# Reading the binding surface of antitoxin HicB

A phenylalanine, the only one at this site, sits on a helix of antitoxin HicB, with acidic residues nearby and a stretch of strands and loops alongside. HicB is the target, and the binder is an 89-residue miniprotein. All structures and binding effects described here are computed, and none has been measured.

Target sequence: MRYPVTLTPAPEGGYMVSFVDIPEALTQGETVAEAMEAAKDALLTAFDFYFEDNELIPLPSPLNSHDHFIEVPLSVASKVLLLNAFLQSEITQQELARRIGKPKQEITRLFNLHHATKIDAVQLAAKALGKELSLVMV

Starting binder: YLEELDNLTLEEFEELVDELAEELREELHDDDDDDDRSKARLFLAIIDHIKDVIKEHGDPKRAKRAMRVVRRVNPRELDEFMRRRRRRR

Co-folded model of the target and the binder:
Amino acid sequence: MRYPVTLTPAPEGGYMVSFVDIPEALTQGETVAEAMEAAKDALLTAFDFYFEDNELIPLPSPLNSHDHFIEVPLSVASKVLLLNAFLQSEITQQELARRIGKPKQEITRLFNLHHATKIDAVQLAAKALGKELSLVMV
Amino acid sequence: YLEELDNLTLEEFEELVDELAEELREELHDDDDDDDRSKARLFLAIIDHIKDVIKEHGDPKRAKRAMRVVRRVNPRELDEFMRRRRRRR
């Protein structure tokens, strides 16, 4: 899961950071390296607001061969996919909790990026939504 | 003021954005330090992007979220510009 990053240089130095797929992920940095670190922080911060608001997270556009990009940590990427599958199912968190036999509080944690979640718990919830996570070594 | 963004009407939010842009243009014009001018230019570009988000969607929700992201990632810089704006009353 790799989001393309646009670095726009300023005449006085530094770079504005933007994402074509996530309009809210805006920041800046003095160097390319600093801008890319800030880009990751801005992207993950924007995701927190999507989770809080129960909104579909846009998936990344195709990369060009020379694009800068942020690779989303696998733990975050799995929760992004789960959020989108959950929202598309149009069921409540309470119904999802019933399907997997867990308290609603454990379901709420699935949709919070600041709670550590075991990958097997994410897979269990995905299967309850009629989906399945798959891993590929490349 | 940043935590109260959700309570602002579209008109109030646009006014806040315009006031920030004005402050950043003054900083860009008056500042004699290249680093300070670079920061003012970069944040002005960010503010102009937020204005485009407002125009594209017609709803301030996405633009307010962008401002919250910018504030959380750049807390010192944005808060300084906002405090200078209030002191000029």

Binder helix 3 lies across the target's strands and loops, while helix 4 meets target E24 and the helix carrying F49. Each candidate applies binder edits to the running best, and its edits are carried forward only if it ranks higher.

## The two contact helices

Is the predicted effect of S38→R and H49→R on affinity positive, negative or null?

Prediction: Positive. Both positions are on helix 3. Serine 38 touched target E12 and hydrogen-bonded to the G13 backbone. Arginine gives up that bond but lies against both residues and forms a salt bridge with target E30, a plausible gain on this acidic patch. Binder R49 meets target L26, as histidine did. This candidate becomes the running best.

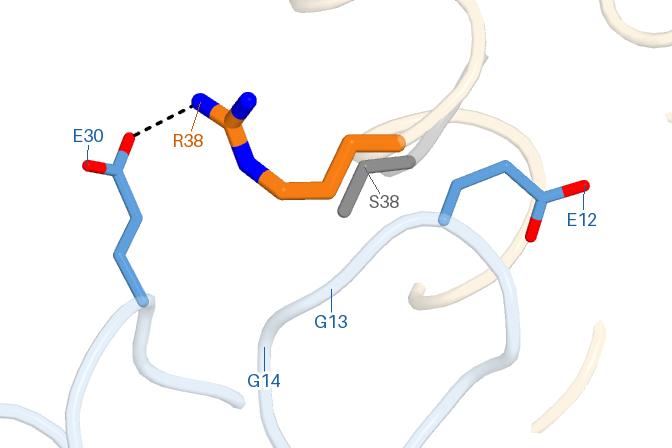
S38→R near target E12, G13 and E30, with the old side chain gray, the new one orange and target residues blue. These views use one predicted model apiece and draw its polar contacts as dashes; the description keeps to bonds found in a majority of the models.

What is the modelled verdict on A45→M, V53→L, R68→K and V69→I?

Prediction: Beneficial. On helix 3, methionine 45 extends alanine's contact with target M16 to T8 and A10, and leucine 53 settles against target P23, which valine only grazed. On helix 4, K68 still meets target F49, and I69 keeps valine's target neighbors E24, A42, T45, A46 and F49. Fuller nonpolar packing probably helps, though no edit is isolated. All four are carried forward.

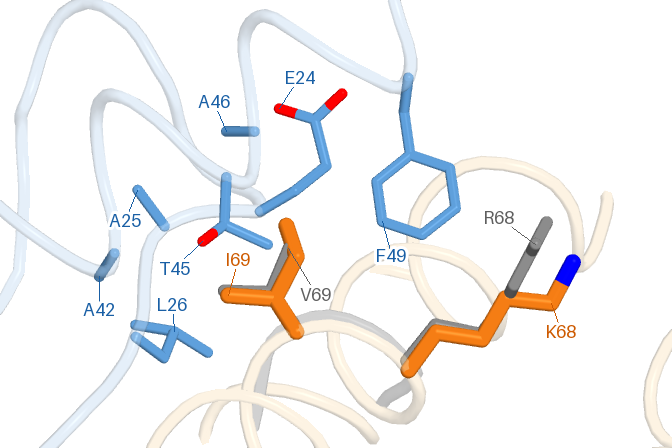
V69→I and R68→K beside target E24, A42, T45, A46 and F49.

Are D34→P, D35→K and R62→L expected to make the binder stick better?

Prediction: No, binding stays roughly where it was. Position 34 makes no steady contact, and K35 only brushes target E30. On helix 4, leucine 62 loses arginine's salt bridges to target E24 and E55 and its hydrogen bond to Y50. These links may be worth little because exposed charges interact well with water too.

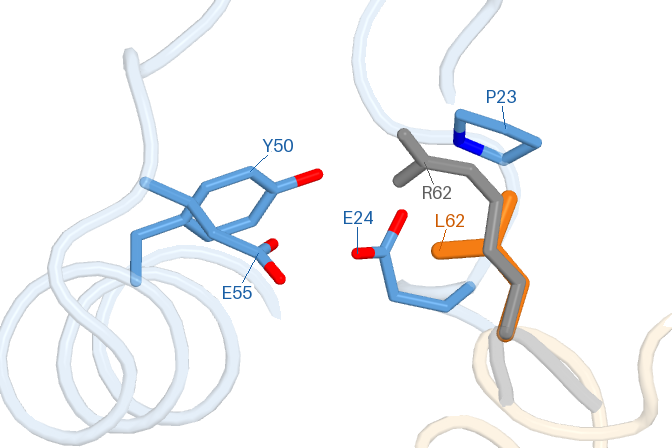
R62→L near target P23, E24, Y50 and E55.

Do R38→I, R49→S, A66→L and E77→D weaken or strengthen the predicted grip?

Prediction: They weaken it greatly. Isoleucine 38 cannot keep the salt bridge to target E30, and serine 49 no longer reaches target M16. Leucine 66, on helix 4, adds target L26 to alanine's contact with E24, while binder V70 loses L26. Position 77 hardly meets the target. Lost charge pairing and crowding at 66 are both possible causes.

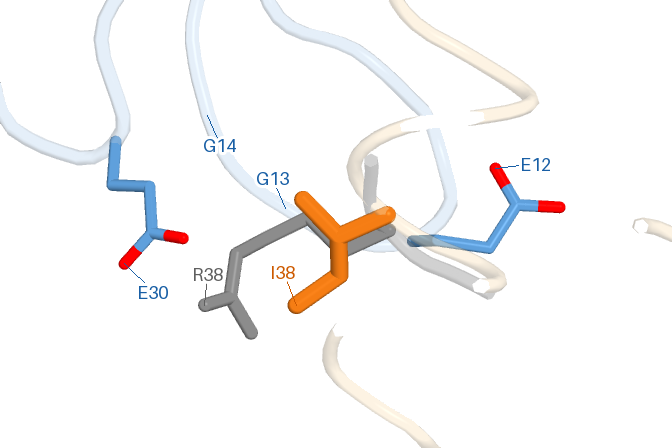
R38→I near target E12, G13 and E30.

## Along helix 4

Is the computed effect of D35→K and V73→A positive, negative or null?

Prediction: Null. Binder K35 again only skims target E30. Alanine 73 gives up valine's contacts with target D41 and A42, and binder N74 loses its hydrogen bond to target T27. This end of helix 4 seems to contribute little through those contacts.

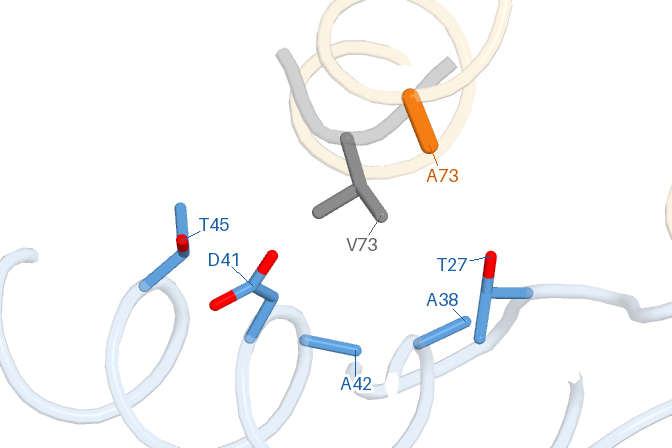
V73→A near target T27, D41 and A42.

What is the predicted verdict on I50→V, R62→N and R65→N?

Prediction: Detrimental. Position 50 scarcely reaches target L26 in either form. The short, neutral asparagines lose the salt bridges from 62 to target E24 and E55, and from 65 to E24, D53 and E55. Since removing the charge at 62 was tolerated earlier, suspicion falls on 65, or on losing both together.

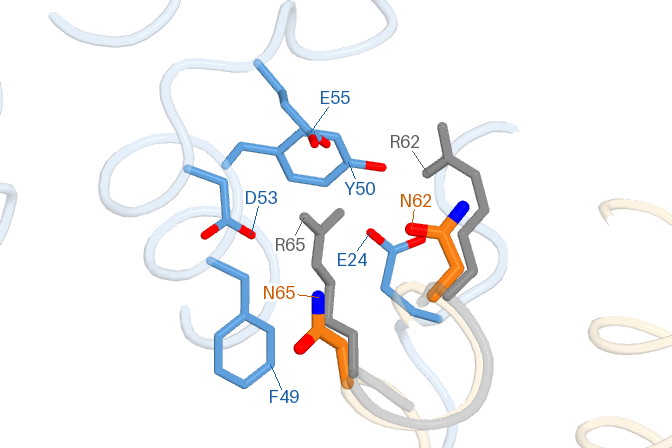
R65→N and R62→N among target E24, F49, Y50, D53 and E55.

Would R49→Y, L53→K, I69→N and R72→W improve binding in the model?

Prediction: No, they make it worse. Tyrosine 49 adds a contact with target S18, but K53 leaves target P23 and W72 leaves T45. Asparagine 69 hydrogen-bonds to the backbone of target E24 and A42 while losing A46 and F49. A polar amide is probably a poor replacement for isoleucine against this largely nonpolar patch.

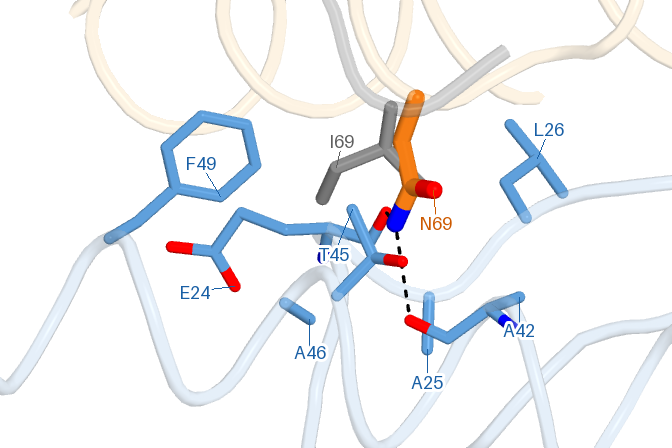
I69→N among target E24, A42, T45, A46 and F49.

Should V73→I and E77→Y loosen or tighten the modelled grip?

Prediction: Neither, it is essentially unchanged. Isoleucine 73 trades target D41 and A42 for T27 and Q28, and binder N74 loses its hydrogen bonds to the latter pair. Tyrosine 77, on helix 5, finds no lasting partner. The exchange appears to be about even.

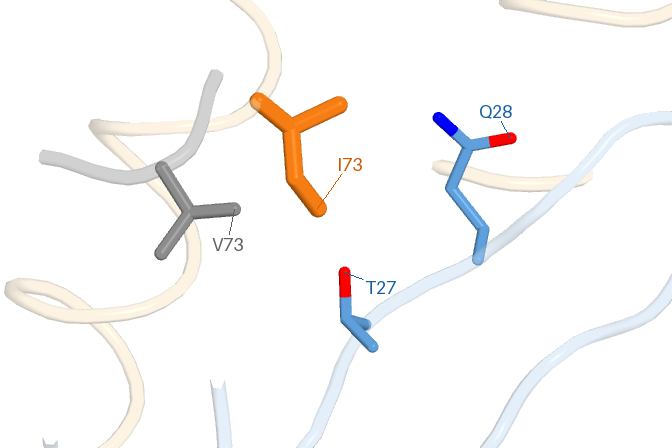
V73→I beside target T27 and Q28, with the old binder laid onto the new pose.

Is the expected effect of R65→K and N74→H on affinity positive, negative or null?

Prediction: Null. Lysine 65 loses the salt bridge to target E24 but keeps those to D53 and E55, and still lies against F49. In the loop after helix 4, histidine 74 preserves the hydrogen bond to target T27. Either long, positive side chain seems adequate at 65.

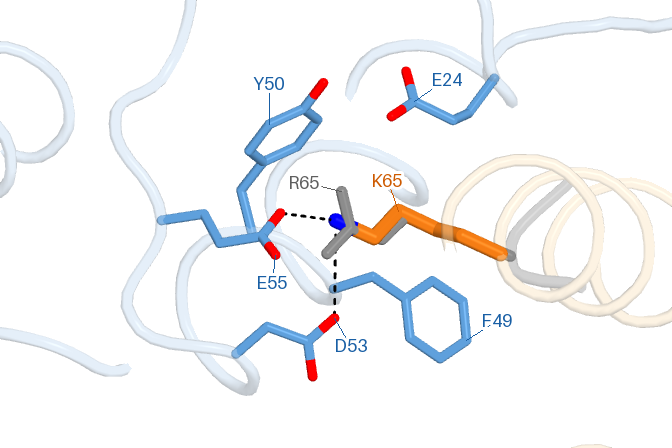
R65→K among target E24, F49, D53 and E55.

## The target's loops and their neighbors

What is the computed verdict on R41→Q, L53→M, A66→L and E77→L?

Prediction: Strongly detrimental. Glutamine 41, on helix 3, keeps target P11 but loses the salt bridge to E12. Methionine 53 still meets target P23, and L77 has no steady contact. Leucine 66 again reaches target L26 as binder V70 loses it. Both candidates with this leucine fare very poorly, although each also removes a salt bridge.

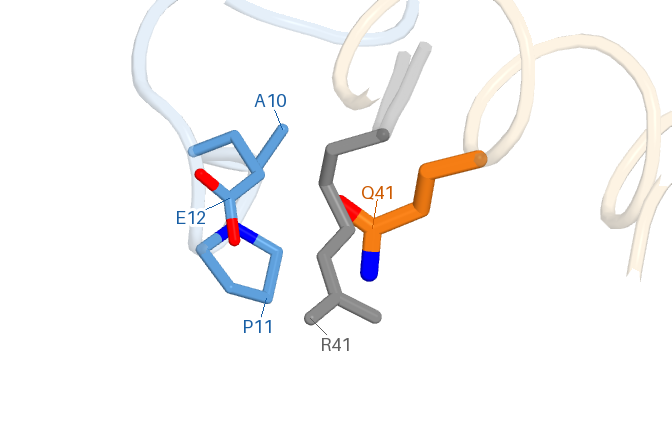
R41→Q beside target A10, P11 and E12.

Are A66→R and K68→V predicted to help the binder hold on?

Prediction: No, binding becomes far worse. Valine 68 retains contact with target F49. Arginine 66 spreads over target P23, E24 and L26 and hydrogen-bonds to the P23 backbone, yet binder F43, V70 and V73 all lose contacts. A large residue at 66 may wedge the surfaces out of their fit, though the edit at 68 could share the blame.

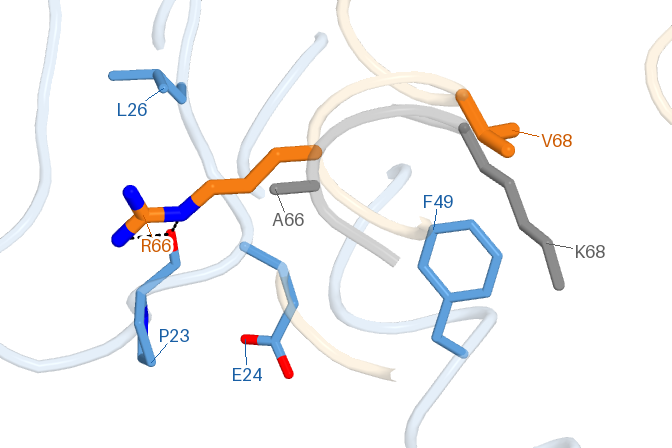
A66→R and K68→V near target P23, E24, L26 and F49.

Do L28→Y, L53→K and V73→Y weaken or strengthen the computed grip?

Prediction: They weaken it. Tyrosine 28, on helix 2, gains a hydrogen bond to target E12, and tyrosine 73 bonds to target D41 and the A38 backbone. Lysine 53 stays against target P23 but brings a charge to a nonpolar contact. That mismatch, or the bulk at 73, may outweigh the new bonds.

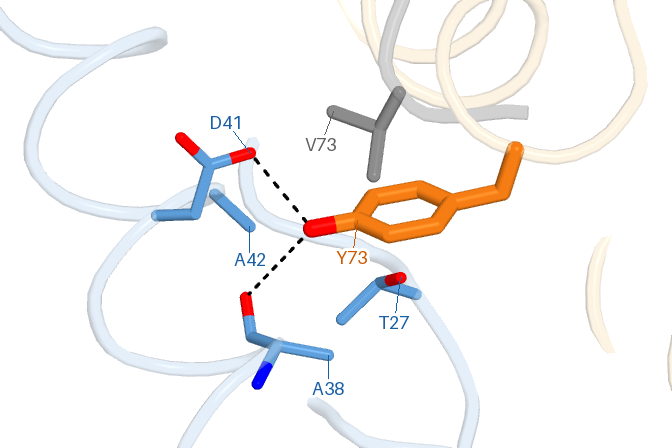
V73→Y near target T27, A38, D41 and A42, with the old binder laid onto the new pose.

Is the modelled effect of D35→E, M45→R and I46→F positive, negative or null?

Prediction: Negative. Position 35 stays clear of the target, and F46 keeps isoleucine's target partners M16, L26, T27 and Q28. Arginine 45 leaves target T8 and A10 for a salt bridge with E12, while binder R41 loses its packing against target P11 and E12. The arginines may compete, and the aromatic ring may fit less well.

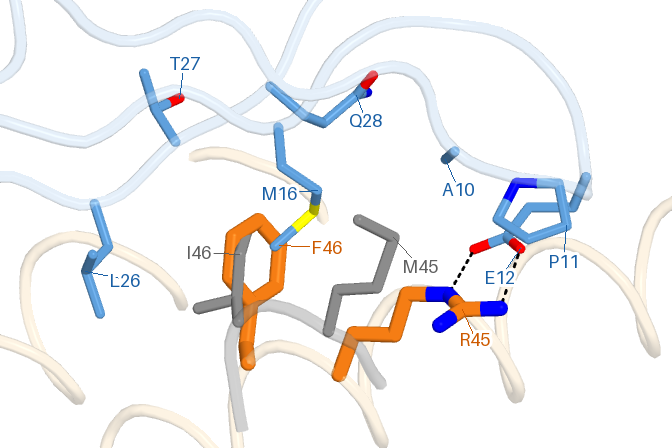
I46→F and M45→R near target A10, E12, M16, L26 and Q28.

What is the expected verdict on R62→L and V73→P?

Prediction: Neutral. Leucine 62 rests against target E24 without arginine's polar links, and proline 73 leaves target D41 and A42. Binder R72 gains a salt bridge to target D41 and a hydrogen bond to T45, which may compensate. Both edited positions again look tolerant.

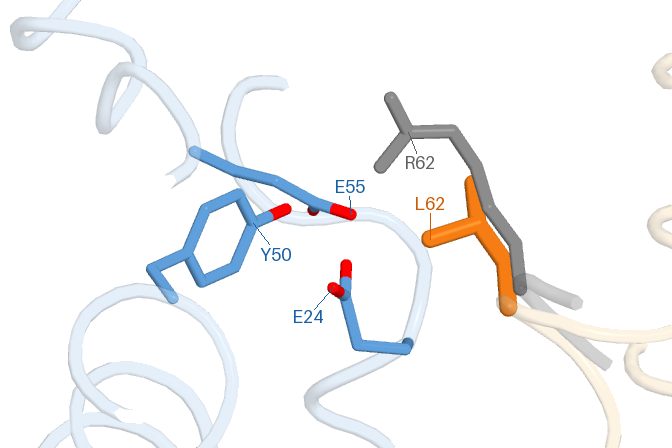
R62→L near target E24, Y50 and E55.

Would R38→E, L42→K, L53→R and K61→R improve predicted binding?

Prediction: No, they make it much worse. Glutamate 38 puts a negative charge beside target E30. Lysine 42, on helix 3, pairs with E30 instead but abandons leucine's target contacts A10, G14 and Y15. Arginine 53 hydrogen-bonds to the target P23 backbone, and R61 keeps the salt bridge to target E55. Repulsion and lost nonpolar packing are the likely costs.

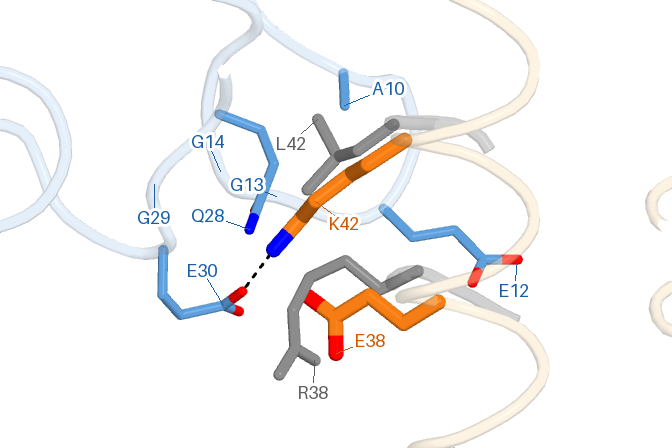
L42→K and R38→E near target A10, G14, Q28 and E30.

## Helix 4 and the adjoining loop

Do Y1→S, D34→P and N74→Y loosen or tighten the modelled grip?

Prediction: They tighten it. Positions 1 and 34 have no steady target contact before or after. Tyrosine 74 replaces asparagine's hydrogen bonds to target T27 and Q28 with packing against Q28. Binder R72 gains a salt bridge to target D41, while F43, V70 and V73 lose contacts. These changes do not clearly explain the gain. The candidate becomes the running best.

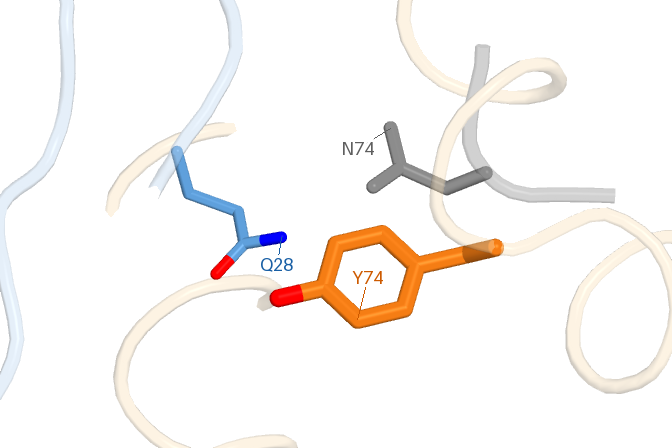
N74→Y beside target Q28, with the old binder laid onto the new pose.

Is the predicted effect of R41→Q, R65→G, A66→I and R72→K positive, negative or null?

Prediction: Strongly negative. Glutamine 41 loses the salt bridge to target E12, and glycine 65 forfeits those to target E24, D53 and E55. Glycine also tends to destabilize helices. Isoleucine 66 adds bulk against target E24, and binder I69 loses target A42. Lysine 72 keeps the link to target D41, so the other edits are likelier causes.

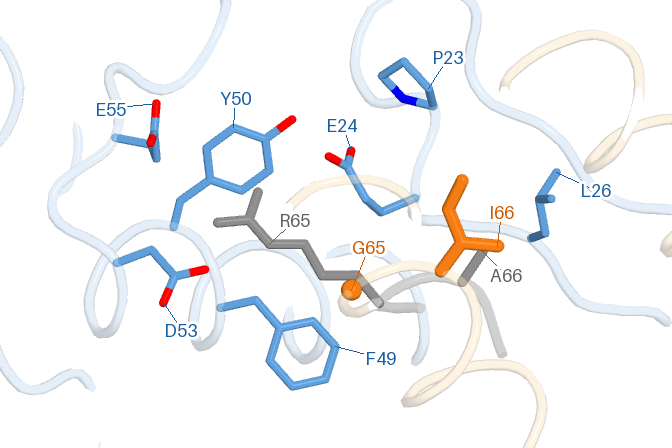
R65→G and A66→I near target E24, F49, D53 and E55.

## What HicB wants from a binder

The best design overall carries S38→R, H49→R, A45→M, V53→L, R68→K, V69→I, Y1→S, D34→P and N74→Y. It is predicted to bind far better than the start, with a confidently modelled interface.

Final binder: SLEELDNLTLEEFEELVDELAEELREELHDDDDPDDRRKARLFLMIIDRIKDLIKEHGDPKRAKRAMKIVRRVYPRELDEFMRRRRRRR

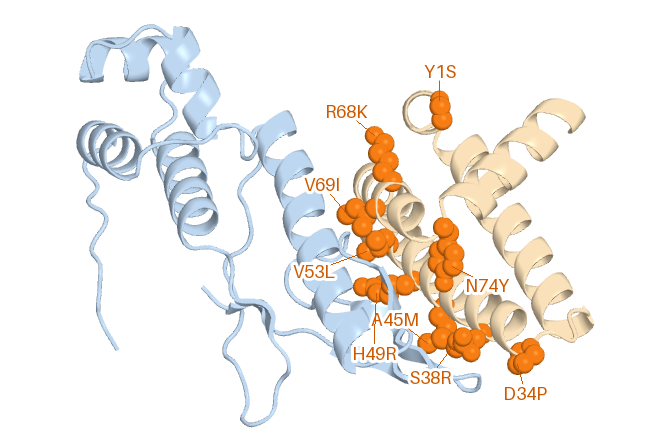
The final complex, with the target pale blue, the binder pale orange and side chains that differ from the start as orange spheres.

Because edits came in groups, each preference is an inference. The predictions favor a nonpolar center: binder L42, M45 and I46 over the target's strands, L53 against target P23, and I69 beside target A42, A46 and F49. Around it they favor long, positive side chains, with binder R38 facing target E30, R41 facing E12, and arginine or lysine at 65 facing D53 and E55. Tyrosine 74 against target Q28 belongs to an improved set, though its own share is unknown. Binder position 62 tolerates leucine, and 73 tolerates alanine, isoleucine or proline.

The predictions argue against an acid at 38, charges at 42, 45 or 53, a polar residue at 69 and a short, neutral one at 65. Most consistently, they favor keeping alanine at 66, beside target E24: every candidate with a larger side chain there is predicted to bind far worse, even when that side chain makes new contacts.